A nanobody against the helical surface of a RecO domain protein

The surface this nanobody covers is built mostly from helices, with hydrophobic side chains lying beside charged ones and the end of the chain at one edge. It belongs to the DNA replication/recombination mediator RecO N-terminal domain-containing protein from the Parcubacteria group. However reasonable they seem, all structures and binding effects here are computed, not measured.

Target sequence: MYQKYHTEALVLGNREMSEADRVIVLFTRDFGLVRARASSIRKEHSKMRYSVQDYSRANVSLVKGKRGWRLAGAAALKSASGDRKCIGVFARIAELTVRLVHGEEKNDYLFAVLAEAHDALMREHVEASATIEIVCVARVLYALGYISTEALETALFTHTAYEREHVLEAETMRDKLLSSINKAIAETHL

Starting nanobody (VHH, 122 residues): QVQLQESGGGLVQPGGSLRLSCAASGFDFSFYAMYWVRQAPGEGREWVSVISWLFGITYYADSVKGRFTIARDNVKNTLYLLMDSLKSDDTAVYYCAASEYNSYDIEEYQHWGQGTQVTVSS

The two are predicted to dock like this:
Amino acid sequence: MYQKYHTEALVLGNREMSEADRVIVLFTRDFGLVRARASSIRKEHSKMRYSVQDYSRANVSLVKGKRGWRLAGAAALKSASGDRKCIGVFARIAELTVRLVHGEEKNDYLFAVLAEAHDALMREHVEASATIEIVCVARVLYALGYISTEALETALFTHTAYEREHVLEAETMRDKLLSSINKAIAETHL
Amino acid sequence: QVQLQESGGGLVQPGGSLRLSCAASGFDFSFYAMYWVRQAPGEGREWVSVISWLFGITYYADSVKGRFTIARDNVKNTLYLLMDSLKSDDTAVYYCAASEYNSYDIEEYQHWGQGTQVTVSS
Repeated sequence: MYQKYHTEALVLGNREMSEADRVIVLFTRDFGLVRARASSIRKEHSKMRYSVQDYSRANVSLVKGKRGWRLAGAAALKSASGDRKCIGVFARIAELTVRLVHGEEKNDYLFAVLAEAHDALMREHVEASATIEIVCVARVLYALGYISTEALETALFTHTAYEREHVLEAETMRDKLLSSINKAIAETHL
Repeated sequence: QVQLQESGGGLVQPGGSLRLSCAASGFDFSFYAMYWVRQAPGEGREWVSVISWLFGITYYADSVKGRFTIARDNVKNTLYLLMDSLKSDDTAVYYCAASEYNSYDIEEYQHWGQGTQVTVSS
């Protein structure tokens, strides 16, 4: 008996496994990072493919079987529609997340970090994409335990917002944030 | 098929400069940490430098710090090593390497080039 699960997700990547199969890497609100199989051959999958393009937000339906997760349906909430630089920033954040997250555990903080970064980066006019990248990367590493905030005197890790005042605060501590990121990269072998 | 191809080696006098290049194909270059490793005659491999894929962060072995500069061009899929103030101790075969993860442990590197000879002699 196959149970169907519904969740919001961020599409972190699509990988071809064979001519018949594709794996969609999803960071889901409810199940953490999920690798879901989808058949790539049929025409009805081209419509679903628009809903799960790389770096989109979607509502997804998933079925867990004996061979793992399968994508049963998707409806796009927001496509990757921002400037090419901003899509590139989110692509790097997505790759970092895929490399570091090894389980399927729900992580509300990390989902919000990624979703709000997506919202900020996919706006029509984004001036501070480099700073948003630094903050988001620091928050991802913090959420996964690679950054300790003891030496950082900031509230940036107590929330997930990327508003102007948060970006400006991050600018004042840019060197400290980058130093923490660099240390974590050395420790995680990133 | 993954390929790393080094070039730019040669014979140079002490105090001279060289620029090594490594052309990469067959993998997503922009998502890999890239390395220079050298091997002097009769010795084991020695890690020289790394440039991360995320933020392009660079680290150097103490023996080359301040003299060598690692750089990458993600548009051309090319890694560089700019070598200044060369010494006879820098004589070695220089290898380009790649890994999805930063590491000082050369045994963890996933892709390797064939190497280019650098000879520093008076």

Numbering runs sequentially along each chain and follows no antibody scheme. In the starting model, the binder reaches the target through F31 in CDR1, through W53, L54, F55 and I57 in CDR2, and through E100, Y101 and N102 in CDR3. Each round makes a substitution in the current lead, the best design so far, and is judged against it.

Round 1. F55W, in CDR2, is predicted to diminish binding sharply. The original phenylalanine rests against target E133, I134, V137 and I181, a largely hydrophobic patch, whereas the tryptophan variant cannot be placed reliably on the target. The larger double ring probably needs more room than this patch offers. The starting design remains the current lead.

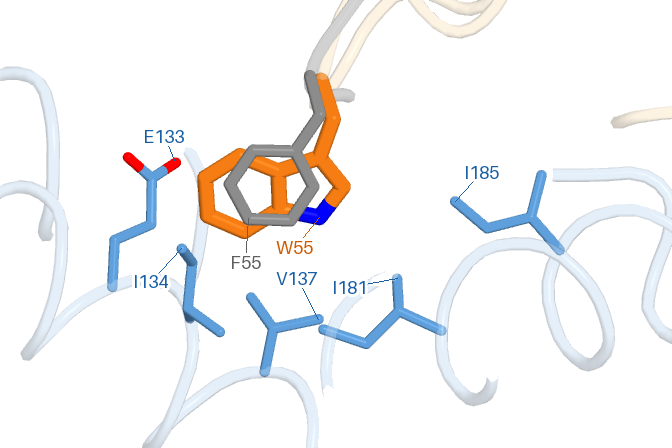
F55W is overlaid on the earlier pose, with the old side chain gray, the new one orange, and target E133, I134, V137, I181 and I185 blue. Each close-up shows one of several predicted models, with close polar atoms joined by dashes; the description keeps to bonds found in a majority of the models.

Round 2. N102Y, in CDR3, ranks far lower. The asparagine lies against target H189 and L190, the last residues of the chain, and forms backbone hydrogen bonds with both, while its side chain also bonds to the L190 backbone. Tyrosine yields no dependable model of the complex, perhaps because its ring cannot fit where the small amide does. The substitution is dropped.

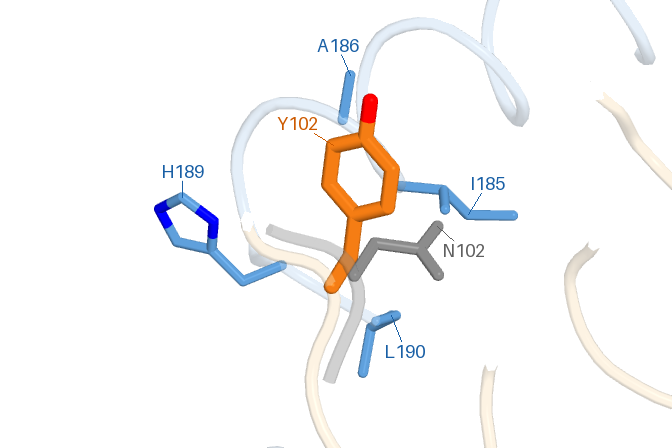
N102Y is superimposed on the earlier pose beside target I185, A186, H189 and L190.

Round 3. With Y101H, also in CDR3, predicted affinity is essentially unchanged. The tyrosine leans on target R99 and H189, and the histidine instead makes a hydrogen bond to the H189 backbone. The new bond may offset the lost packing, or neither may matter much. The current lead keeps Y101.

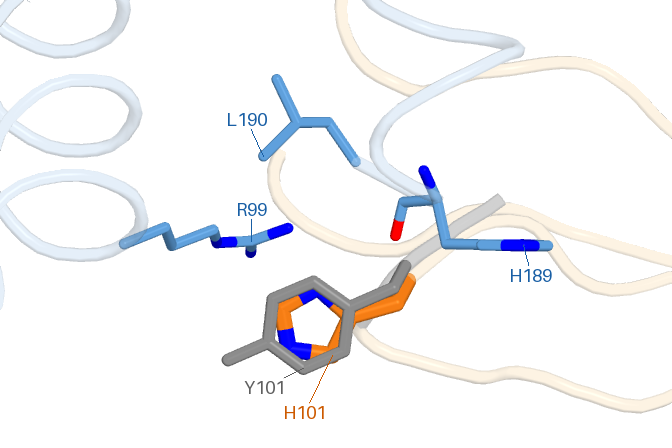
Y101H is shown with target R99, H189 and L190.

Round 4. Y101G ranks about level with the current lead. Glycine gives up the ring's packing against target R99 and H189 and only grazes H189 and L190. Taken with the histidine result, this suggests that the side chain at binder position 101 contributes little: a contact seen in a model need not be an important one. Tyrosine is retained.

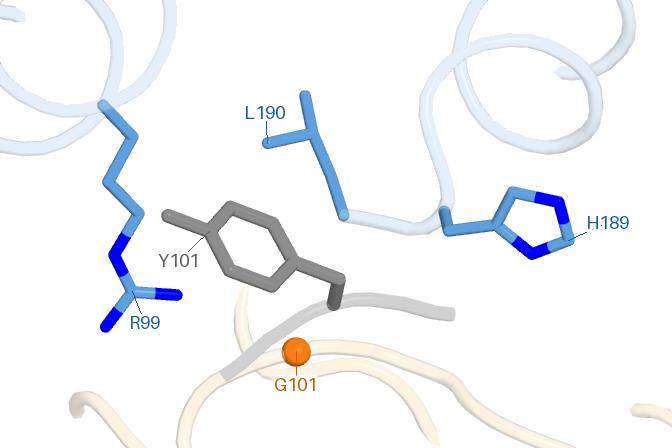
Y101G appears next to target R99, H189 and L190.

Round 5. Predicted affinity decreases steeply with F31L, in CDR1. The phenylalanine lies across target R92 and E95, and its backbone forms a hydrogen bond with R99. The leucine variant has no trustworthy bound arrangement. Arginine and glutamate carry their charges on hydrocarbon stems, which a flat ring may cover better than a branched side chain can. F31 stays.

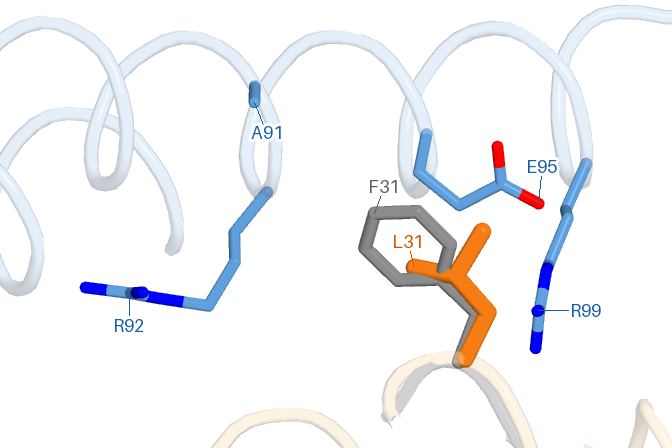
F31L is laid over the earlier pose near target A91, R92, E95 and R99.

Round 6. L54K, in CDR2, ranks much lower and is discarded. The leucine nestles against target L96 and I185, and with lysine the position of the binder becomes uncertain. The likely problem is the cost of pulling a charged group out of water and setting it between nonpolar side chains.

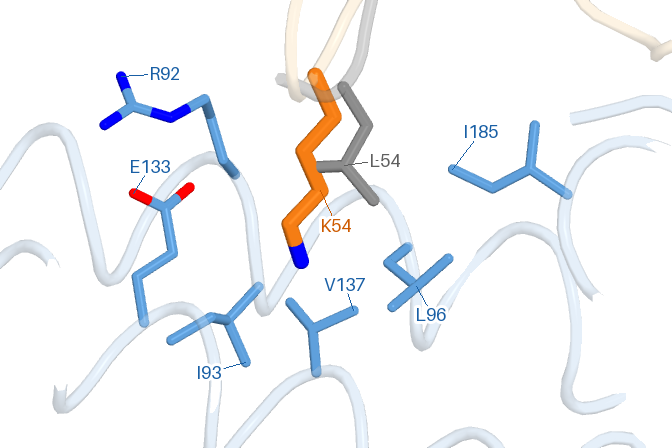
L54K is overlaid on the earlier pose among target R92, I93, L96, E133, V137 and I185.

Round 7. F55L is predicted to boost binding. Leucine meets the same target residues as phenylalanine did: E133, I134, V137 and I181. Elsewhere, binder N102 loses its packing against target H189 and the hydrogen bond between their backbones, so the contacts alone do not explain the gain. Given the tryptophan result, a reasonable inference is that this patch suits a more compact hydrophobic side chain. The F55L design becomes the current lead.

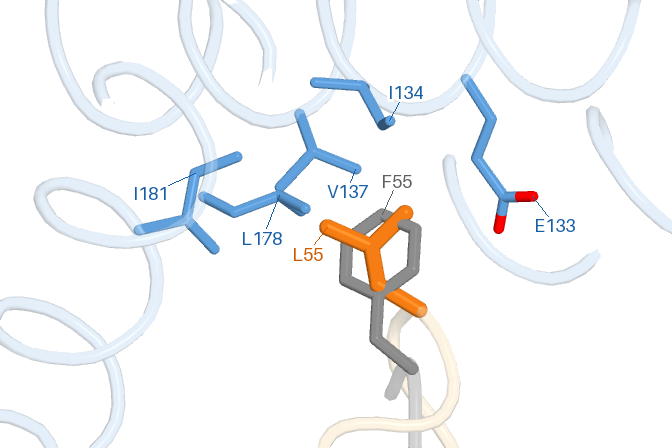
F55L is shown against target E133, I134, V137, L178 and I181.

Round 8. N102Y, now made alongside L55, again ranks far lower. In the current lead, the asparagine's backbone still forms a hydrogen bond with the backbone of target L190, and the tyrosine variant again gives no credible complex. Tyrosine has the same backbone groups, so its bulk or its effect on loop shape is the more likely cause. N102 is kept.

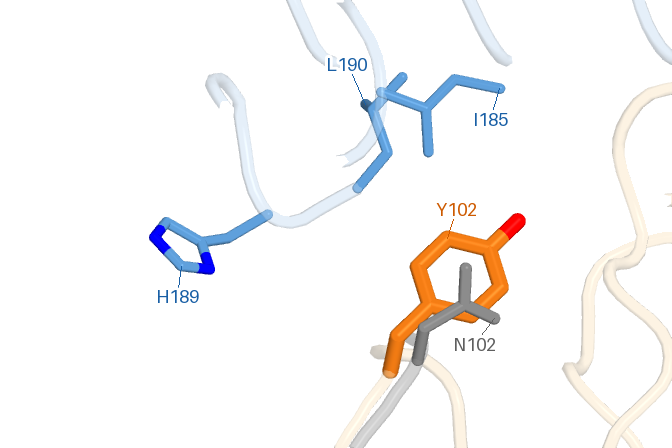
N102Y is placed on the earlier pose beside target I185, H189 and L190.

Round 9. F31M greatly decreases predicted affinity. In the current lead, the phenylalanine covers target A91 as well as R92 and E95. Methionine reaches the same residues, but the backbone hydrogen bond to target R99 disappears. A flexible chain may hold CDR1 less firmly than a rigid ring does. The current lead is unchanged.

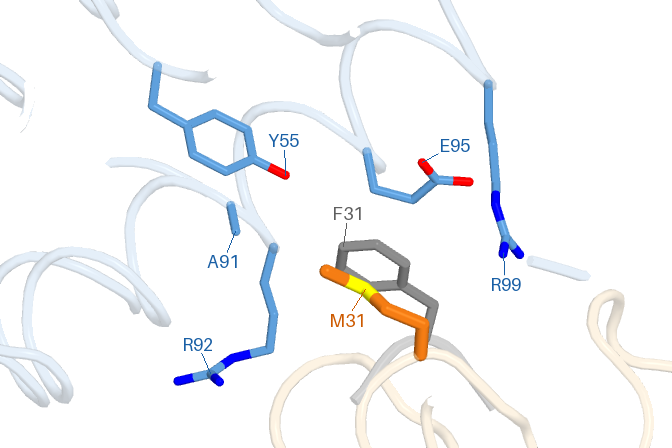
F31M is drawn with target Y55, A91, R92, E95 and R99.

Round 10. W53F, in CDR2, is predicted to diminish binding severely. The tryptophan spans target R92, E95, L96 and R99 along one helix, while the phenylalanine variant finds no convincing placement. Being aromatic is apparently not enough here, and the breadth of the indole may be needed to bridge successive helical turns. W53 stays.

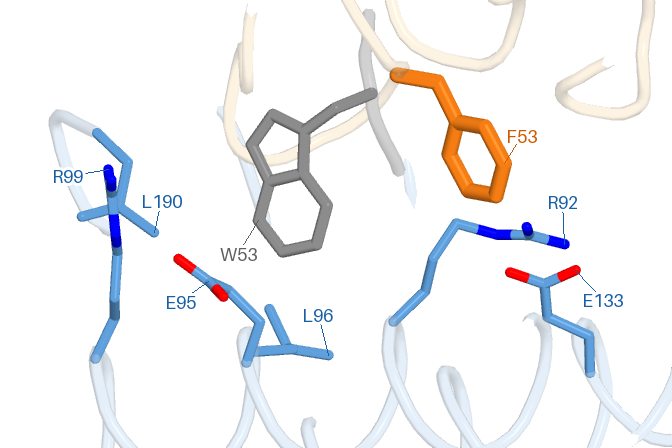
W53F is seen with target R92, E95, L96, R99, E133 and L190.

Round 11. L54F ranks far below the current lead. Both leucine and phenylalanine contact target L96, V137 and I185, so no lost partner accounts for the drop. The ring probably fits the space less well than the smaller, branched leucine, which would mean that shape matters here as well as hydrophobicity. Leucine is retained.

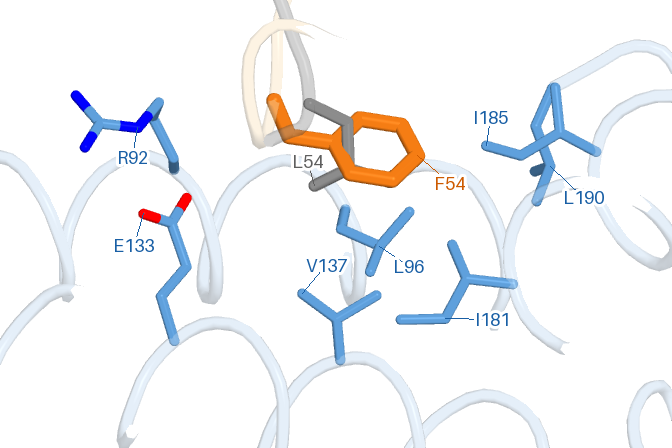
L54F is shown amid target residues including L96, V137, I181 and I185.

Round 12. F31L, repeated in the design carrying L55, once more brings a large decrease in predicted affinity. This time the complex can be inspected: leucine keeps the contacts with target R92 and E95 and the backbone hydrogen bond to R99, but does not reach A91. Methionine kept A91 and lost the hydrogen bond, so neither loss explains both results. The missing aromatic ring is the more likely common cause, and F31 stays.

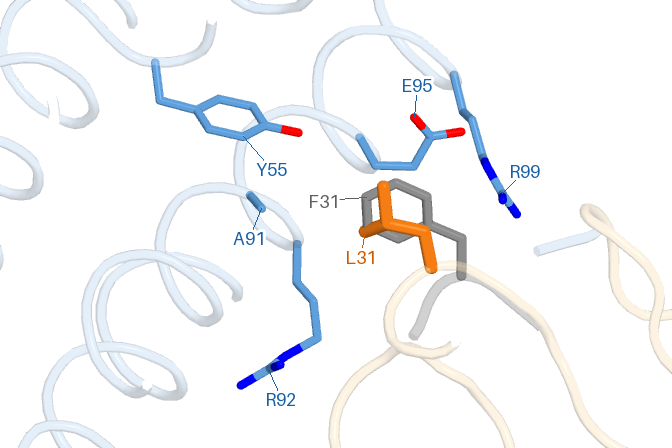
F31L appears with target Y55, A91, R92, E95 and R99.

Round 13. Predicted affinity increases with E100Y, in CDR3. The glutamate offers a backbone hydrogen bond to target R99. Tyrosine preserves that bond, lays its ring against R99 and forms a hydrogen bond with target E95. These additions plausibly explain the gain. Removing a negative charge may also help, since the glutamate sat close to E95 in the starting model. The current lead now carries F55L/E100Y.

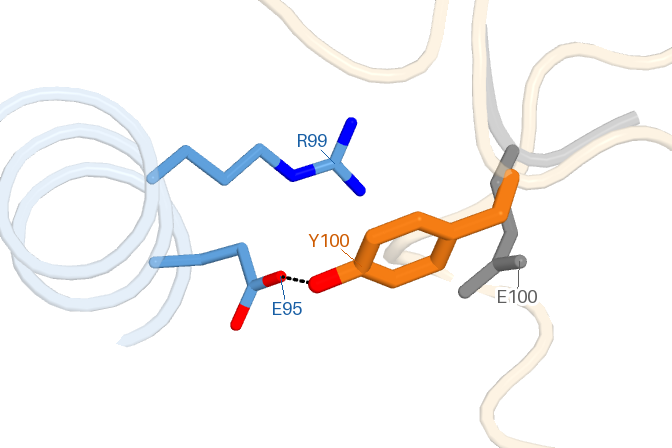
E100Y is shown beside target E95 and R99.

Round 14. F31T ranks much lower and is set aside. Threonine retains the backbone hydrogen bond to target R99 but none of the packing against A91, R92 and E95. The effect spreads to the other loops, as binder L54 parts from target L96 and binder N102 loses its backbone bond to target L190. This suggests that the phenylalanine helps seat the whole binder.

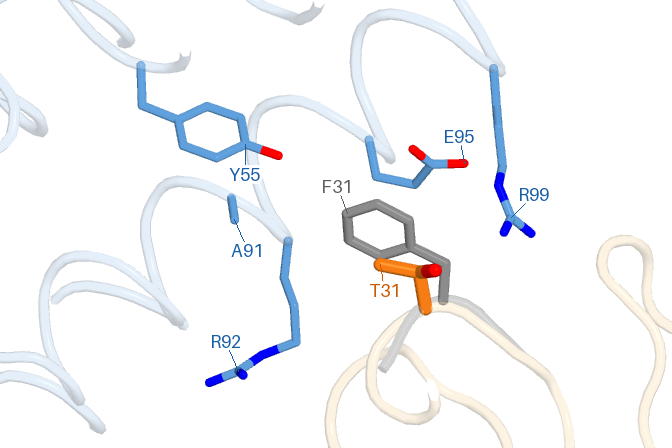
F31T is pictured with target Y55, A91, R92, E95 and R99.

Round 15. L54D is predicted to diminish binding greatly. Leucine sits among target L96, V137 and I185, and with aspartate no reliable complex emerges. Charges of both signs have now fared poorly at this position, as expected if the site is shielded from water. The current lead keeps L54.

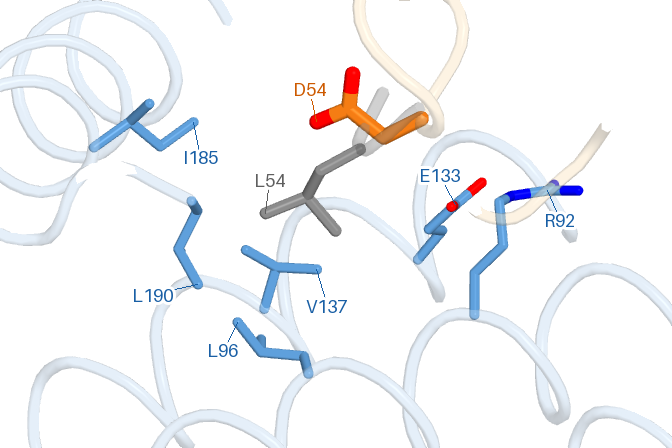
L54D is superimposed on the earlier pose with target R92, L96, E133, V137, I185 and L190.

Round 16. With Y100I, predicted affinity decreases sharply. Tyrosine engages target E95 and R99, whereas the isoleucine variant cannot be positioned with any certainty. Isoleucine has neither a flat ring nor a hydroxyl, and its branch next to the backbone may disturb the loop. Simply being uncharged does not seem sufficient at this position, and Y100 remains.

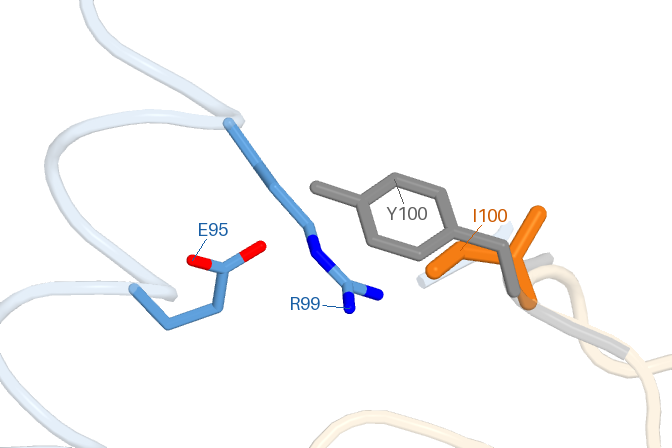
Y100I is drawn next to target E95 and R99.

Round 17. A33N, in CDR1, ranks higher. Alanine has no consistent contact with the target, and asparagine only brushes target L190. So light a touch does not explain the improvement, although an effect on the neighboring loops is possible. The substitution joins F55L/E100Y in the current lead.

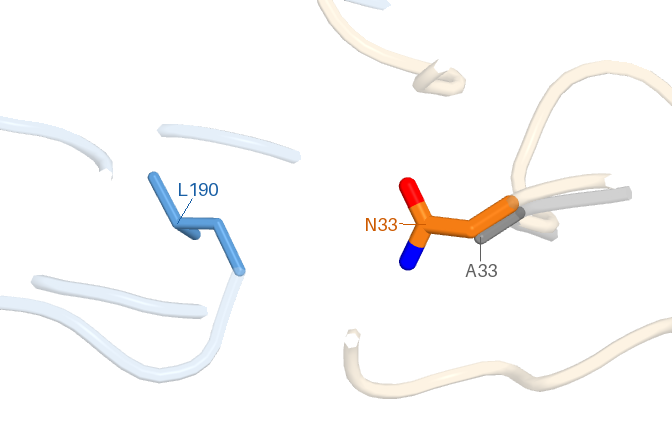
A33N is shown near target L190.

Round 18. S30A, in CDR1, leaves predicted affinity about the same. Serine and alanine each make only glancing contact with target R92, so the hydroxyl appears to add little at this edge of the interface. The substitution is not carried forward.

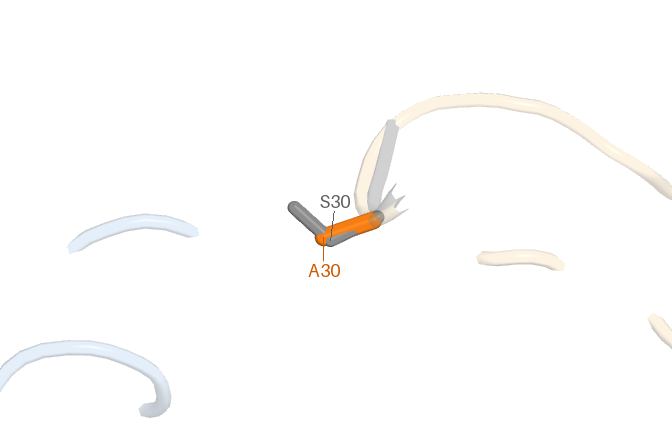
S30A is shown alone, with no target residue near enough to draw.

The best design overall is A33N/F55L/E100Y. It ranks far higher than the starting nanobody, and its interface is predicted with confidence.

Final sequence: QVQLQESGGGLVQPGGSLRLSCAASGFDFSFYNMYWVRQAPGEGREWVSVISWLLGITYYADSVKGRFTIARDNVKNTLYLLMDSLKSDDTAVYYCAASYYNSYDIEEYQHWGQGTQVTVSS

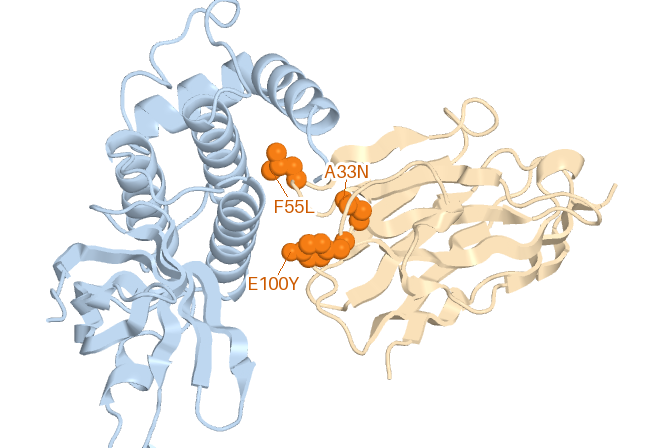
The whole final complex has the target in pale blue, the binder in pale orange and the A33N/F55L/E100Y side chains as orange spheres.

The predictions favor a binder that covers the helix bearing target R92, E95 and R99 with aromatic rings. Binder F31 lies over target A91, R92 and E95, and binder W53 spans R92, E95, L96 and R99 while also reaching L190. Binder Y100 combines a ring against R99 with a hydrogen bond to E95, and the backbones of F31 and Y100 both bond to R99. Leucine, methionine or threonine at 31, phenylalanine at 53 and isoleucine at 100 all carry heavy predicted costs.

On the neighboring hydrophobic surface, the predictions favor compact aliphatic side chains: binder L54 against target L96, V137 and I185, and binder L55 against target E133, I134, V137 and I181. Rings are best avoided at both positions, as is charge at 54. Binder I57 contacts target N182, but its preferences are untested.

At the end of the target chain, the models favor asparagine over bulky tyrosine at binder position 102, where the backbone pairs with that of target L190. They also prefer asparagine to alanine at binder position 33, for reasons the contacts leave open. Binder positions 30 and 101 tolerate the substitutions tried, and so appear to offer the most freedom.